Engineer: How does a small helical binder grip a surface where proline, glycine and aromatic rings lie among acidic side chains? It has to cover nonpolar patches without stranding charges away from water. Our target is a DUF7907 domain-containing protein from Penicillium, and our minibinder has 63 residues.

The target sequence is: MKPLTCLSLLAASAIAAPIASSFPKHFHLKSRGATNQEHNNLYVYAYHTGPGLNDAALTKDVNTASSVFLTGTKALFNFNTEFSWGVVATGDTKYTSWDPISINAGQGSNGFSVKGNNFQWSEVSSFGGWLVCDWYHNVPQLFYLNRDHDAAIPSSCSKVQLKVEYIKSTR

The starting binder is: LSYIKDPEERRYEYRFLIRMLERVLRYLAGIRGGGSPAVERLYQEIKAALREVKREAAADARQ

Structure prediction before any mutation:
């Protein structure tokens, strides 16, 4: 019998210390809970809008869905590039209560998390949940409800939850 | 952005696009020293796009 069994307890302590260095789980984001059924069971993907820029759009096709992971409180899309692609929530519209969600080159916004398999954003207290709206490109797009404004959201918008569906991947 | 009919909504979309391009440009400027051709190509594309969008936004404001 090998005495190496005793050393495994010391290796377990190393697991606790580098928790942040473990492989992040990758997932898809899927819409749920809309009254409009056309806005349910859609997957978030990046709709290209310019160099380094994407709108967060939604599709029924899971094969188009983006692979997403958390690093701290940043949510990143895996596009297999040499640099990061971060989820950006920008809240200064002044004129609307529905603020766009983008996926752009960079590290993105802070404040993203998963709680009970729901994707959440907590950087600002004015976050009123996720919206899926029919928008300019004839595809559903992702917004968030900004409770700092009283303007009516477009009638095409549905309030949704974004469910995290983990992908079986080695990274 | 000329397909957006409401002038106030269109001007917001120009400001938003400019702000996003500037943010990406700052990120890329910070990592250009790594020698990646892909980063350098995107950096140059962003600079060109930002110049064009600013020109379009200025022309739109004259309406």
């Amino acid at each position: 019998m090998k005495p190496l069994t005793c050393l495994s307890l010391l290796a377990a302590s190393a697991i606790a210390a580098p928790i942040a260095s473990s492989f992040p789980k990758h997932f898809h984001l899927k819409s749920r809970g809309a009254t409009n059924q056309e806005h349910n069971n859609l997957y978030v993907y990046a709709y290209h809008t310019g160099p380094g820029l994407n709108d967060a759009a939604l599709t029924k096709d899971v094969n188009t869905a983006s692979s997403v992971f958390l690093t701290g409180t940043k949510a990143l899309f895996n596009f297999n590039t040499e640099f990061s692609w971060g989820v950006v929530a920008t809240g200064d519209t002044k004129y609307t209560s529905w603020d766009p969600i983008s996926i752009n080159a960079g590290q993105g916004s802070n404040g993203f998390s998963v709680k009970g398999n729901n994707f959440q954003w907590s950087e600002v207290s004015s976050f009123g949940g996720w919206l899926v709206c029919d928008w300019y490109h004839n595809v559903p797009q992702l917004f968030y409800l900004n409770r700092d404004h009283d303007a009516a959201i477009p009638s095409s918008c549905s309030k949704v939850q974004l469910k995290v569906e983990y992908i079986k991947s080695t990274r | 952005l000329s397909y957006i009919k409401d002038p106030e909504e269109r001007r917001y979309e120009y400001r938003f696009l400019i702000r996003m391009l500037e943010r990406v440009l700052r990120y890329l400027a910070g990592i250009r020293g790594g020698g990646s051709p892909a980063v350098e190509r995107l950096y140059q594309e962003i600079k060109a796009a930002l110049r064009e969008v600013k020109r379009e936004a200025a022309a739109d404001a004259r309406q």

Analyst: All structures and binding outcomes here are computed, and none has been measured. The binder's first helix runs past target Tyr136, Pro100 and Leu53, while its second lies over target Pro51. Each mutant is built on the current lead, initially the starting binder, and only an improvement is carried forward.

Engineer: Does Phe16His damage the interface?

Analyst: No, predicted binding holds. In the first helix, Phe16 rests on target Pro100, whereas histidine hydrogen-bonds to the backbone of target Asp92. One interaction may compensate for the other. Phenylalanine stays.

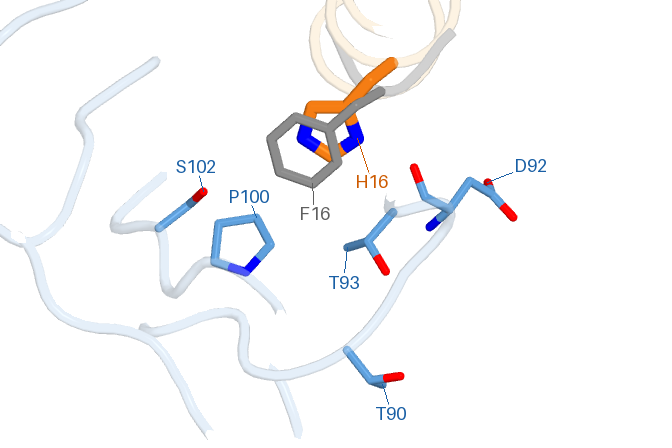
Phe16His near target Asp92 and Pro100, with the old side chain gray, the new one orange and target residues blue. Each close-up shows one of several predicted models, with close polar atoms joined by dashes; the description keeps to bonds found in a majority of the models.

Engineer: Rate Met20His/Val39Glu as positive, negative or null for affinity.

Analyst: Negative, by prediction. His20 sits more firmly against target Leu53, second-helix Glu39 against target Phe83, and binder Val24 reaches target Gly52. Placing a carboxylate against an aromatic ring may cost more than the added contact repays, though neither mutation is isolated.

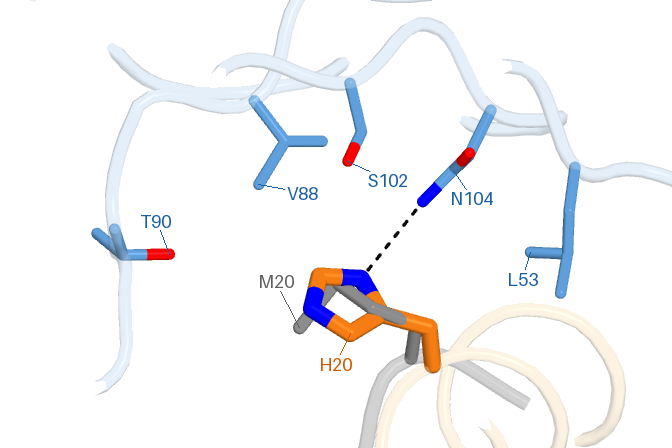
Met20His beside target Leu53 and Asn104.

Engineer: Is Leu42Gln an improvement or a regression over the current lead?

Analyst: A large predicted regression. From the second helix, Leu42 spans target Pro51, Gly52 and Phe83. Glutamine keeps only Phe83, and new contacts from binder Val24 and Leu28 do not compensate. A polar amide seems poorly suited to this nonpolar patch.

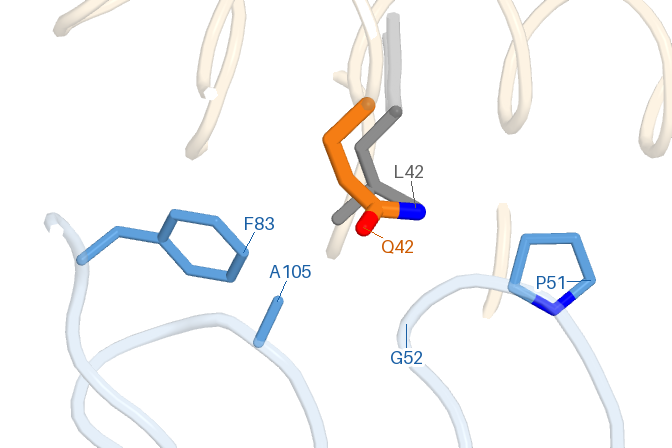
Leu42Gln among target Pro51, Gly52 and Phe83.

Engineer: What happens to binding with Glu8Asp/Glu9Arg/Glu45Ile?

Analyst: It is expected to deteriorate sharply. In the lead, Glu9 hydrogen-bonds to target Tyr136, Glu45 lies against target Pro51, and Glu8 has no consistent partner. The mutant cannot be placed reliably on the target, so its contacts offer no explanation.

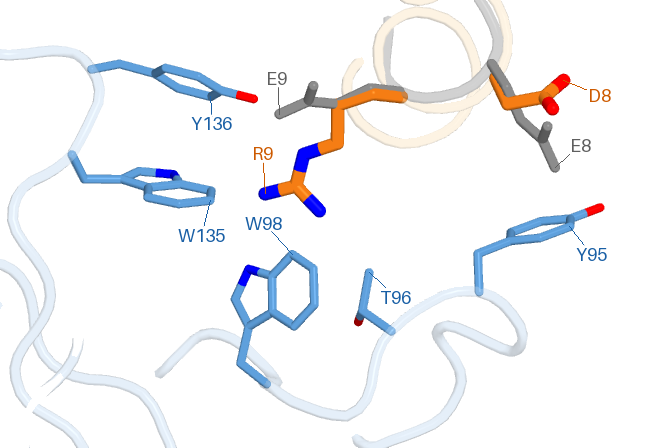
Glu9Arg and Glu8Asp laid onto the earlier design's pose, near target Trp135 and Tyr136.

Engineer: If we swap in Glu9Ile/Glu13Ile/Glu45Asp, does the binder hold on any differently?

Analyst: Yes, its modelled hold weakens. Ile9 cannot hydrogen-bond to target Tyr136 and only grazes target Trp135. Ile13 and Asp45 keep their predecessors' contacts with target Tyr136 and Pro51, making the lost bond a plausible but unproven cause.

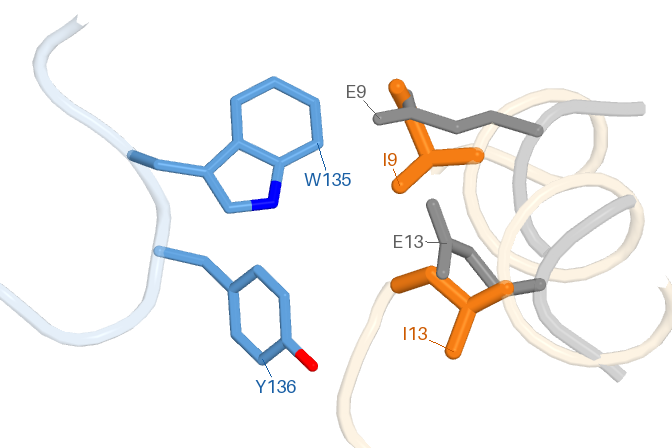
Glu9Ile and Glu13Ile beside target Trp135 and Tyr136.

Engineer: With Leu42Gln/Glu45Tyr, does the binder become less sticky?

Analyst: Yes, far less sticky in the prediction. Gln42 again loses target Pro51 and Gly52. Tyr45 still leans on that proline, and the first helix picks up contacts, but these apparently cannot replace the leucine.

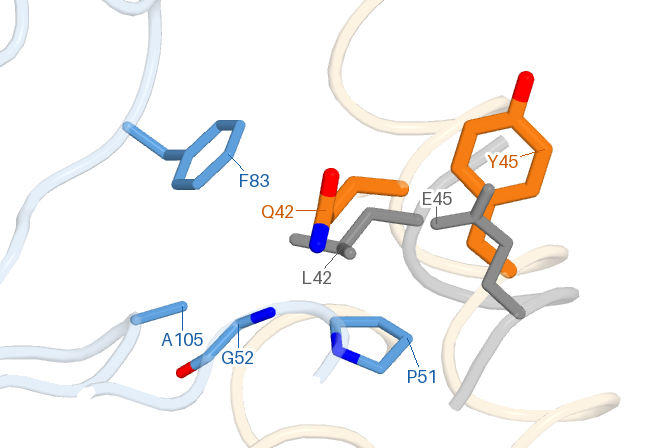
Leu42Gln/Glu45Tyr around target Pro51, Gly52 and Phe83.

Engineer: Would Met20Ser/Ser36Phe damage the interface?

Analyst: No, it is predicted to benefit binding, and it becomes the current lead. Met20 only brushes target Leu53 and Asn104, while the smaller serine settles against Leu53. In the binder's loop, Phe36 trades a hydrogen bond to target Glu82 for packing against that residue. A closer fit at either position could account for the gain.

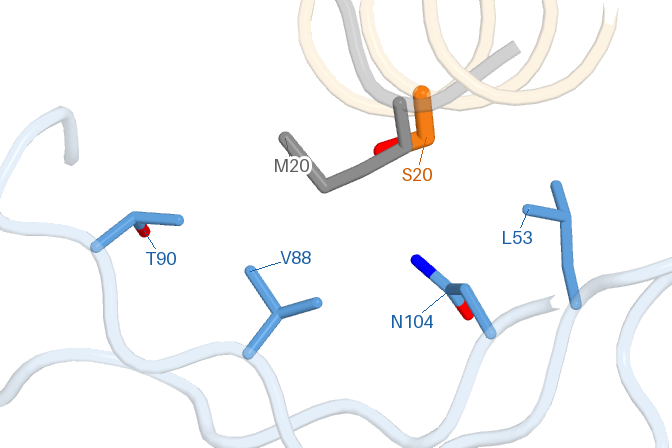
Met20Ser near target Leu53 and Asn104.

Engineer: How does Leu21Tyr rate for affinity: positive, negative or null?

Analyst: Positive, as computed, so it joins the lead. Leu21 in the first helix touches target Leu53, and tyrosine keeps that contact while extending to target Pro51. Aromatic rings often pack well against proline, which may be the advantage here.

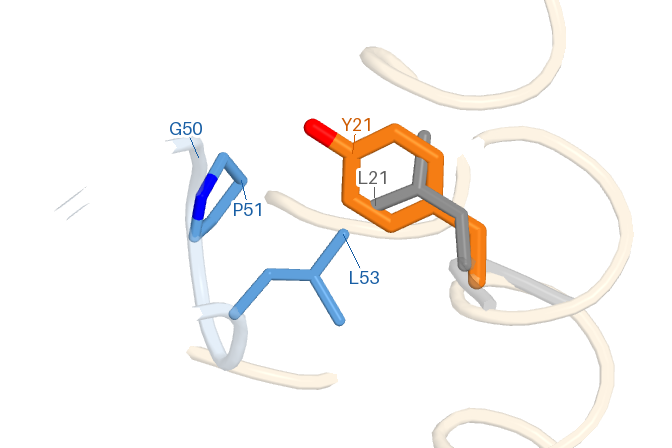
Leu21Tyr beside target Gly50, Pro51 and Leu53.

Engineer: Is Glu9Met/Ile46Phe an improvement or a regression?

Analyst: A severe regression in predicted binding. The lead's Glu9 hydrogen-bonds to target Tyr136 and its Ile46 meets target Pro51, but the mutant has no dependable bound arrangement. Losing the bond or crowding the proline is conceivable, though neither can be confirmed.

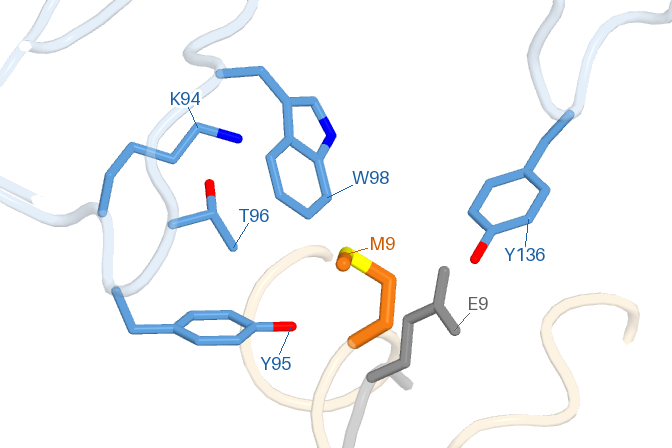
Glu9Met near target Tyr95, Trp98 and Tyr136.

Engineer: What happens when the binder carries Tyr21Phe/Glu45Met/Ala49Met?

Analyst: Modelled binding deteriorates. All three positions still touch target Pro51, and Phe21 retains target Leu53, so the contacts do not explain the decline. The missing tyrosine hydroxyl cannot be separated from the two new methionines.

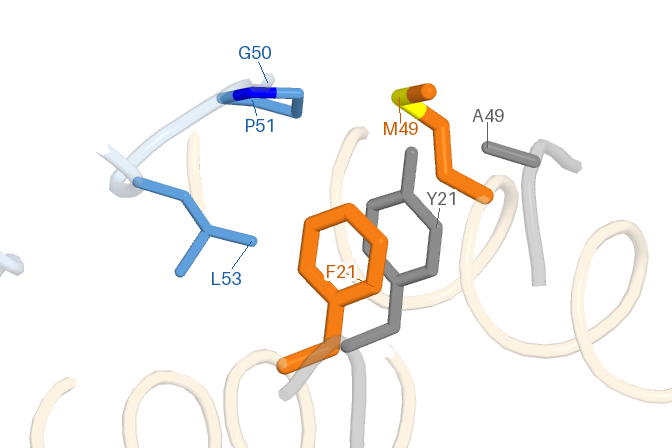
Tyr21Phe and Ala49Met around target Pro51 and Leu53.

Engineer: Does swapping in Ile46Thr change the binder's hold?

Analyst: Not really; the predicted hold is about the same, and Ile46 stays. Isoleucine presses on target Pro51, whereas threonine only skims Pro51 and Gly52. Binder Val24 gains contact with that glycine, perhaps offsetting the looser fit.

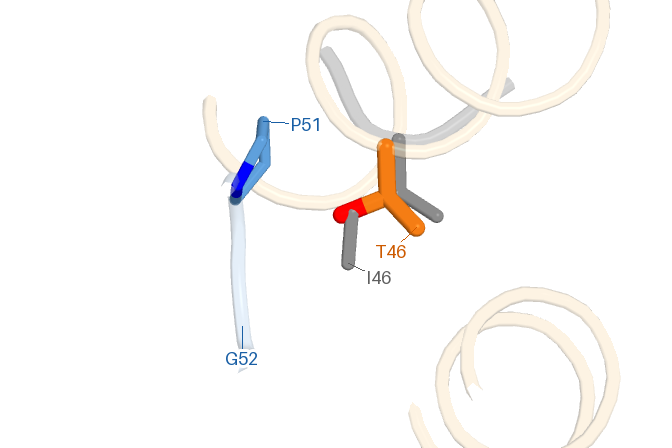
Ile46Thr next to target Pro51 and Gly52.

Engineer: Does Glu13Tyr/Val24Ile make the binder less sticky?

Analyst: No, it is computed to be about equally sticky, so the lead stands. Glu13 hardly reaches target Tyr136, while Tyr13 hydrogen-bonds to target Trp135. Ile24 adds target Gly52, Leu53 and Asn104 to valine's contact with Ala105. However, binder Ser20 loses target Leu53, so gains and losses may cancel.

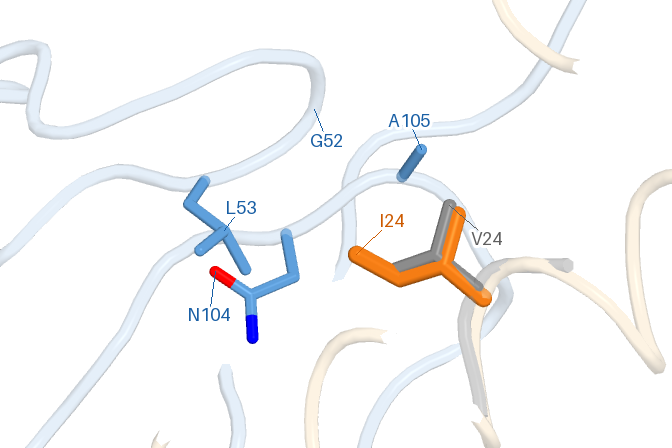
Val24Ile among target Gly52, Leu53, Asn104 and Ala105.

Engineer: Can you tell me whether Glu13Val/Phe16Val/Glu45Met harms the interface?

Analyst: Yes, binding is expected to suffer. Val13 and Met45 make much the same contacts as before, but Val16 loses target Pro100. Binder Glu9 also loses its bond to target Tyr136, and binder Tyr12 leaves target Lys94. Removing the ring may loosen the first helix, although the other mutations could contribute.

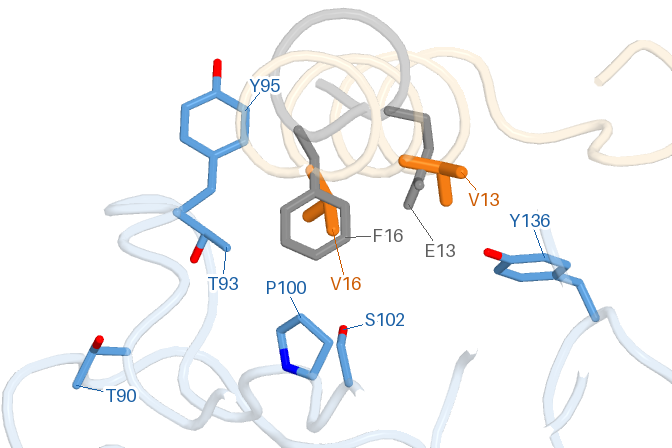
Phe16Val and Glu13Val near target Pro100 and Tyr136.

Engineer: Rate Tyr12Ala/Glu13Arg/Ile46Val for affinity.

Analyst: Positive in the prediction, and all three mutations enter the lead. Arg13 forms a salt bridge with target Asp55 and lies along target Tyr136, which glutamate only grazes. Ala12 meets target Tyr95 in place of Thr93 and Lys94, while Val46 keeps target Pro51. Binder Glu9 now touches target Trp135, and binder Arg23 hydrogen-bonds to target Thr90. Charge pairing is an attractive explanation, but this mutant does not isolate it.

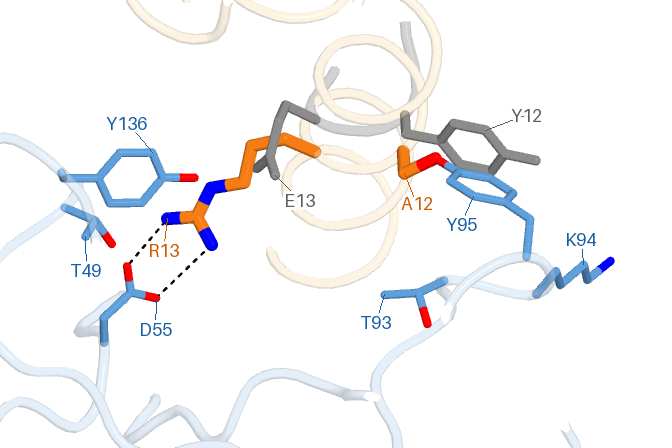
Tyr12Ala and Glu13Arg with target Asp55, Tyr95 and Tyr136.

Engineer: Against that lead, is Phe16Lys an improvement or a regression?

Analyst: A large computed regression. Phe16 covers target Gly91 and Pro100. With lysine, the binder shifts, leaving that side chain in faint contact with target Asp148 and His149. The Arg13 salt bridge disappears, as does packing by binder Ile4 and Glu9. Since histidine is tolerated in the starting binder, a flat ring here may help seat the helix.

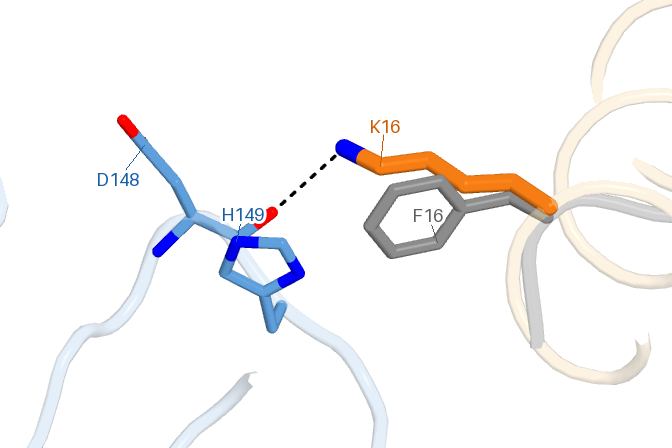
Phe16Lys near target Asp148 and His149, with the old binder laid onto the new pose.

Engineer: What does Glu8Thr/Arg13Ile/Leu42Asp do to binding?

Analyst: Predicted binding falls steeply. Thr8 loses target Tyr95, and Ile13 keeps target Tyr136 but cannot pair with Asp55. Asp42, like glutamine before it, gives up target Pro51 and Gly52, and it puts a charge against Phe83. Several of these changes probably add up.

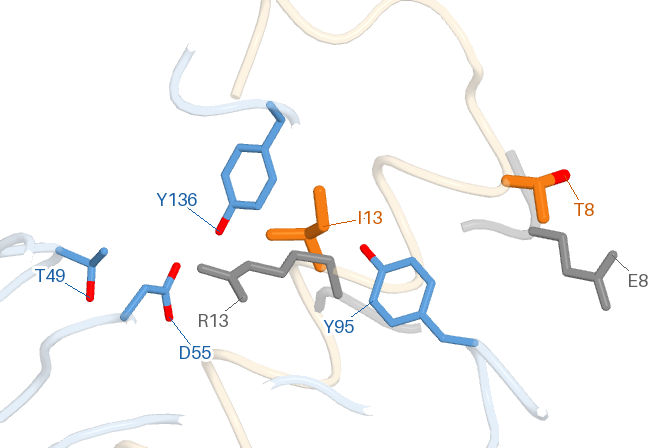
Arg13Ile and Glu8Thr near target Asp55, Tyr95 and Tyr136.

Engineer: If we swap in Glu9His/Val24Phe/Phe36Asp, is the hold any different?

Analyst: Yes, the modelled hold is much weaker. Position 9 moves from target Trp135 to Trp98, and Asp36 replaces ring packing with a like charge beside target Glu82. Phe24 adds target Pro51 and Gly52, yet binder Tyr27 loses target Ala105 and its bond to the Ser84 backbone, and binder Arg23 loses target Thr90. Repulsion and crowding are both plausible.

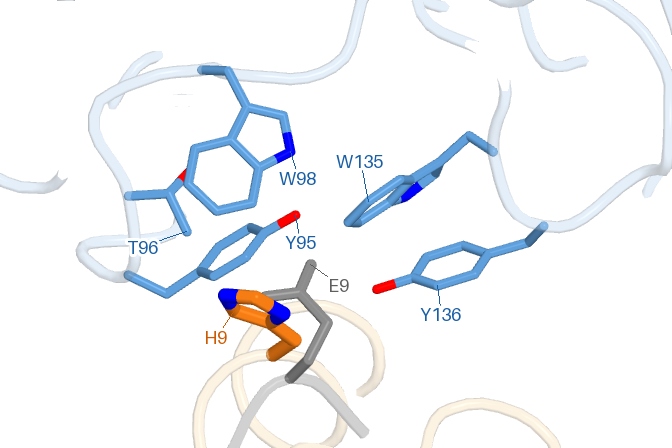
Glu9His among target Trp98, Trp135 and Tyr136.

Engineer: With Glu9Leu, is the binder less sticky?

Analyst: No, about equally sticky by prediction, and the lead is unchanged. Leucine rests on target Trp98 instead of Trp135, while binder Arg23 loses its bond to target Thr90. In this lead Glu9 provides packing rather than a hydrogen bond, a job leucine can apparently do too.

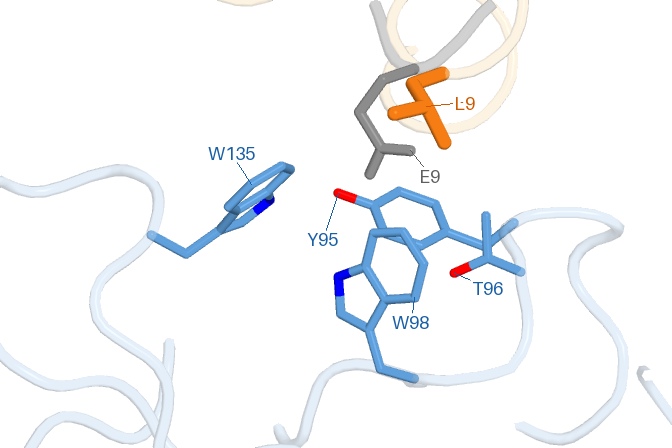
Glu9Leu beside target Trp98 and Trp135.

Engineer: Does Glu8Ser/Glu9Leu/Arg23Gln damage the interface?

Analyst: No, binding is expected to hold, leaving the lead in place. Ser8 keeps target Tyr95, and Leu9 spreads across target Tyr95, Trp98 and Trp135. Gln23 gives up the bond to target Thr90, which again appears dispensable.

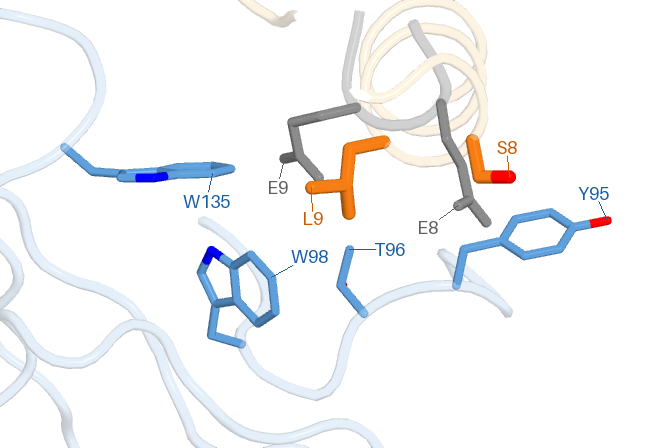
Glu9Leu and Glu8Ser near target Tyr95, Trp98 and Trp135.

Engineer: Which design ranks highest overall?

Analyst: The one carrying Tyr12Ala/Glu13Arg/Met20Ser/Leu21Tyr/Ser36Phe/Ile46Val. Its predicted binding is far better than the starting binder's, and its interface is modelled with confidence.

Its sequence is: LSYIKDPEERRARYRFLIRSYERVLRYLAGIRGGGFPAVERLYQEVKAALREVKREAAADARQ

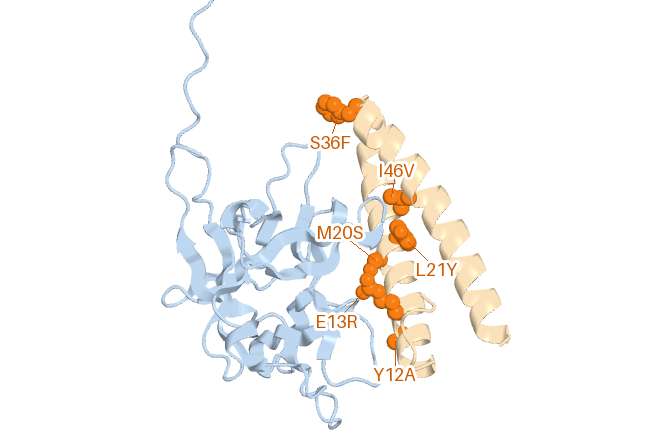
The whole final complex, with the target pale blue, the binder pale orange and side chains that differ from the start as orange spheres.

Engineer: What does this target want from a binder?

Analyst: The predictions most clearly favor three binder side chains: nonpolar Leu42 across target Pro51, Gly52 and Phe83, a ring at position 16 near target Pro100, and Tyr21 spanning target Pro51 and Leu53. Single mutations support each.

With less certainty, because they arrive in groups, the predictions favor binder Arg13 opposite target Asp55, binder Phe36 against target Glu82, and small residues at binder positions 12 and 20. Binder Tyr27 also sits across target Phe83, Ala105 and Gly106, though no mutant tests it. Binder position 46 accepts compact branched side chains, and position 9 accepts leucine in the final design.

They disfavor glutamine or aspartate at binder position 42 and lysine at 16. Acid at 36 and phenylalanine at 24 or 46 deserve caution, since each appears only in a combination that fares badly. Extra contacts elsewhere are not expected to make up for losing the packing of Leu42.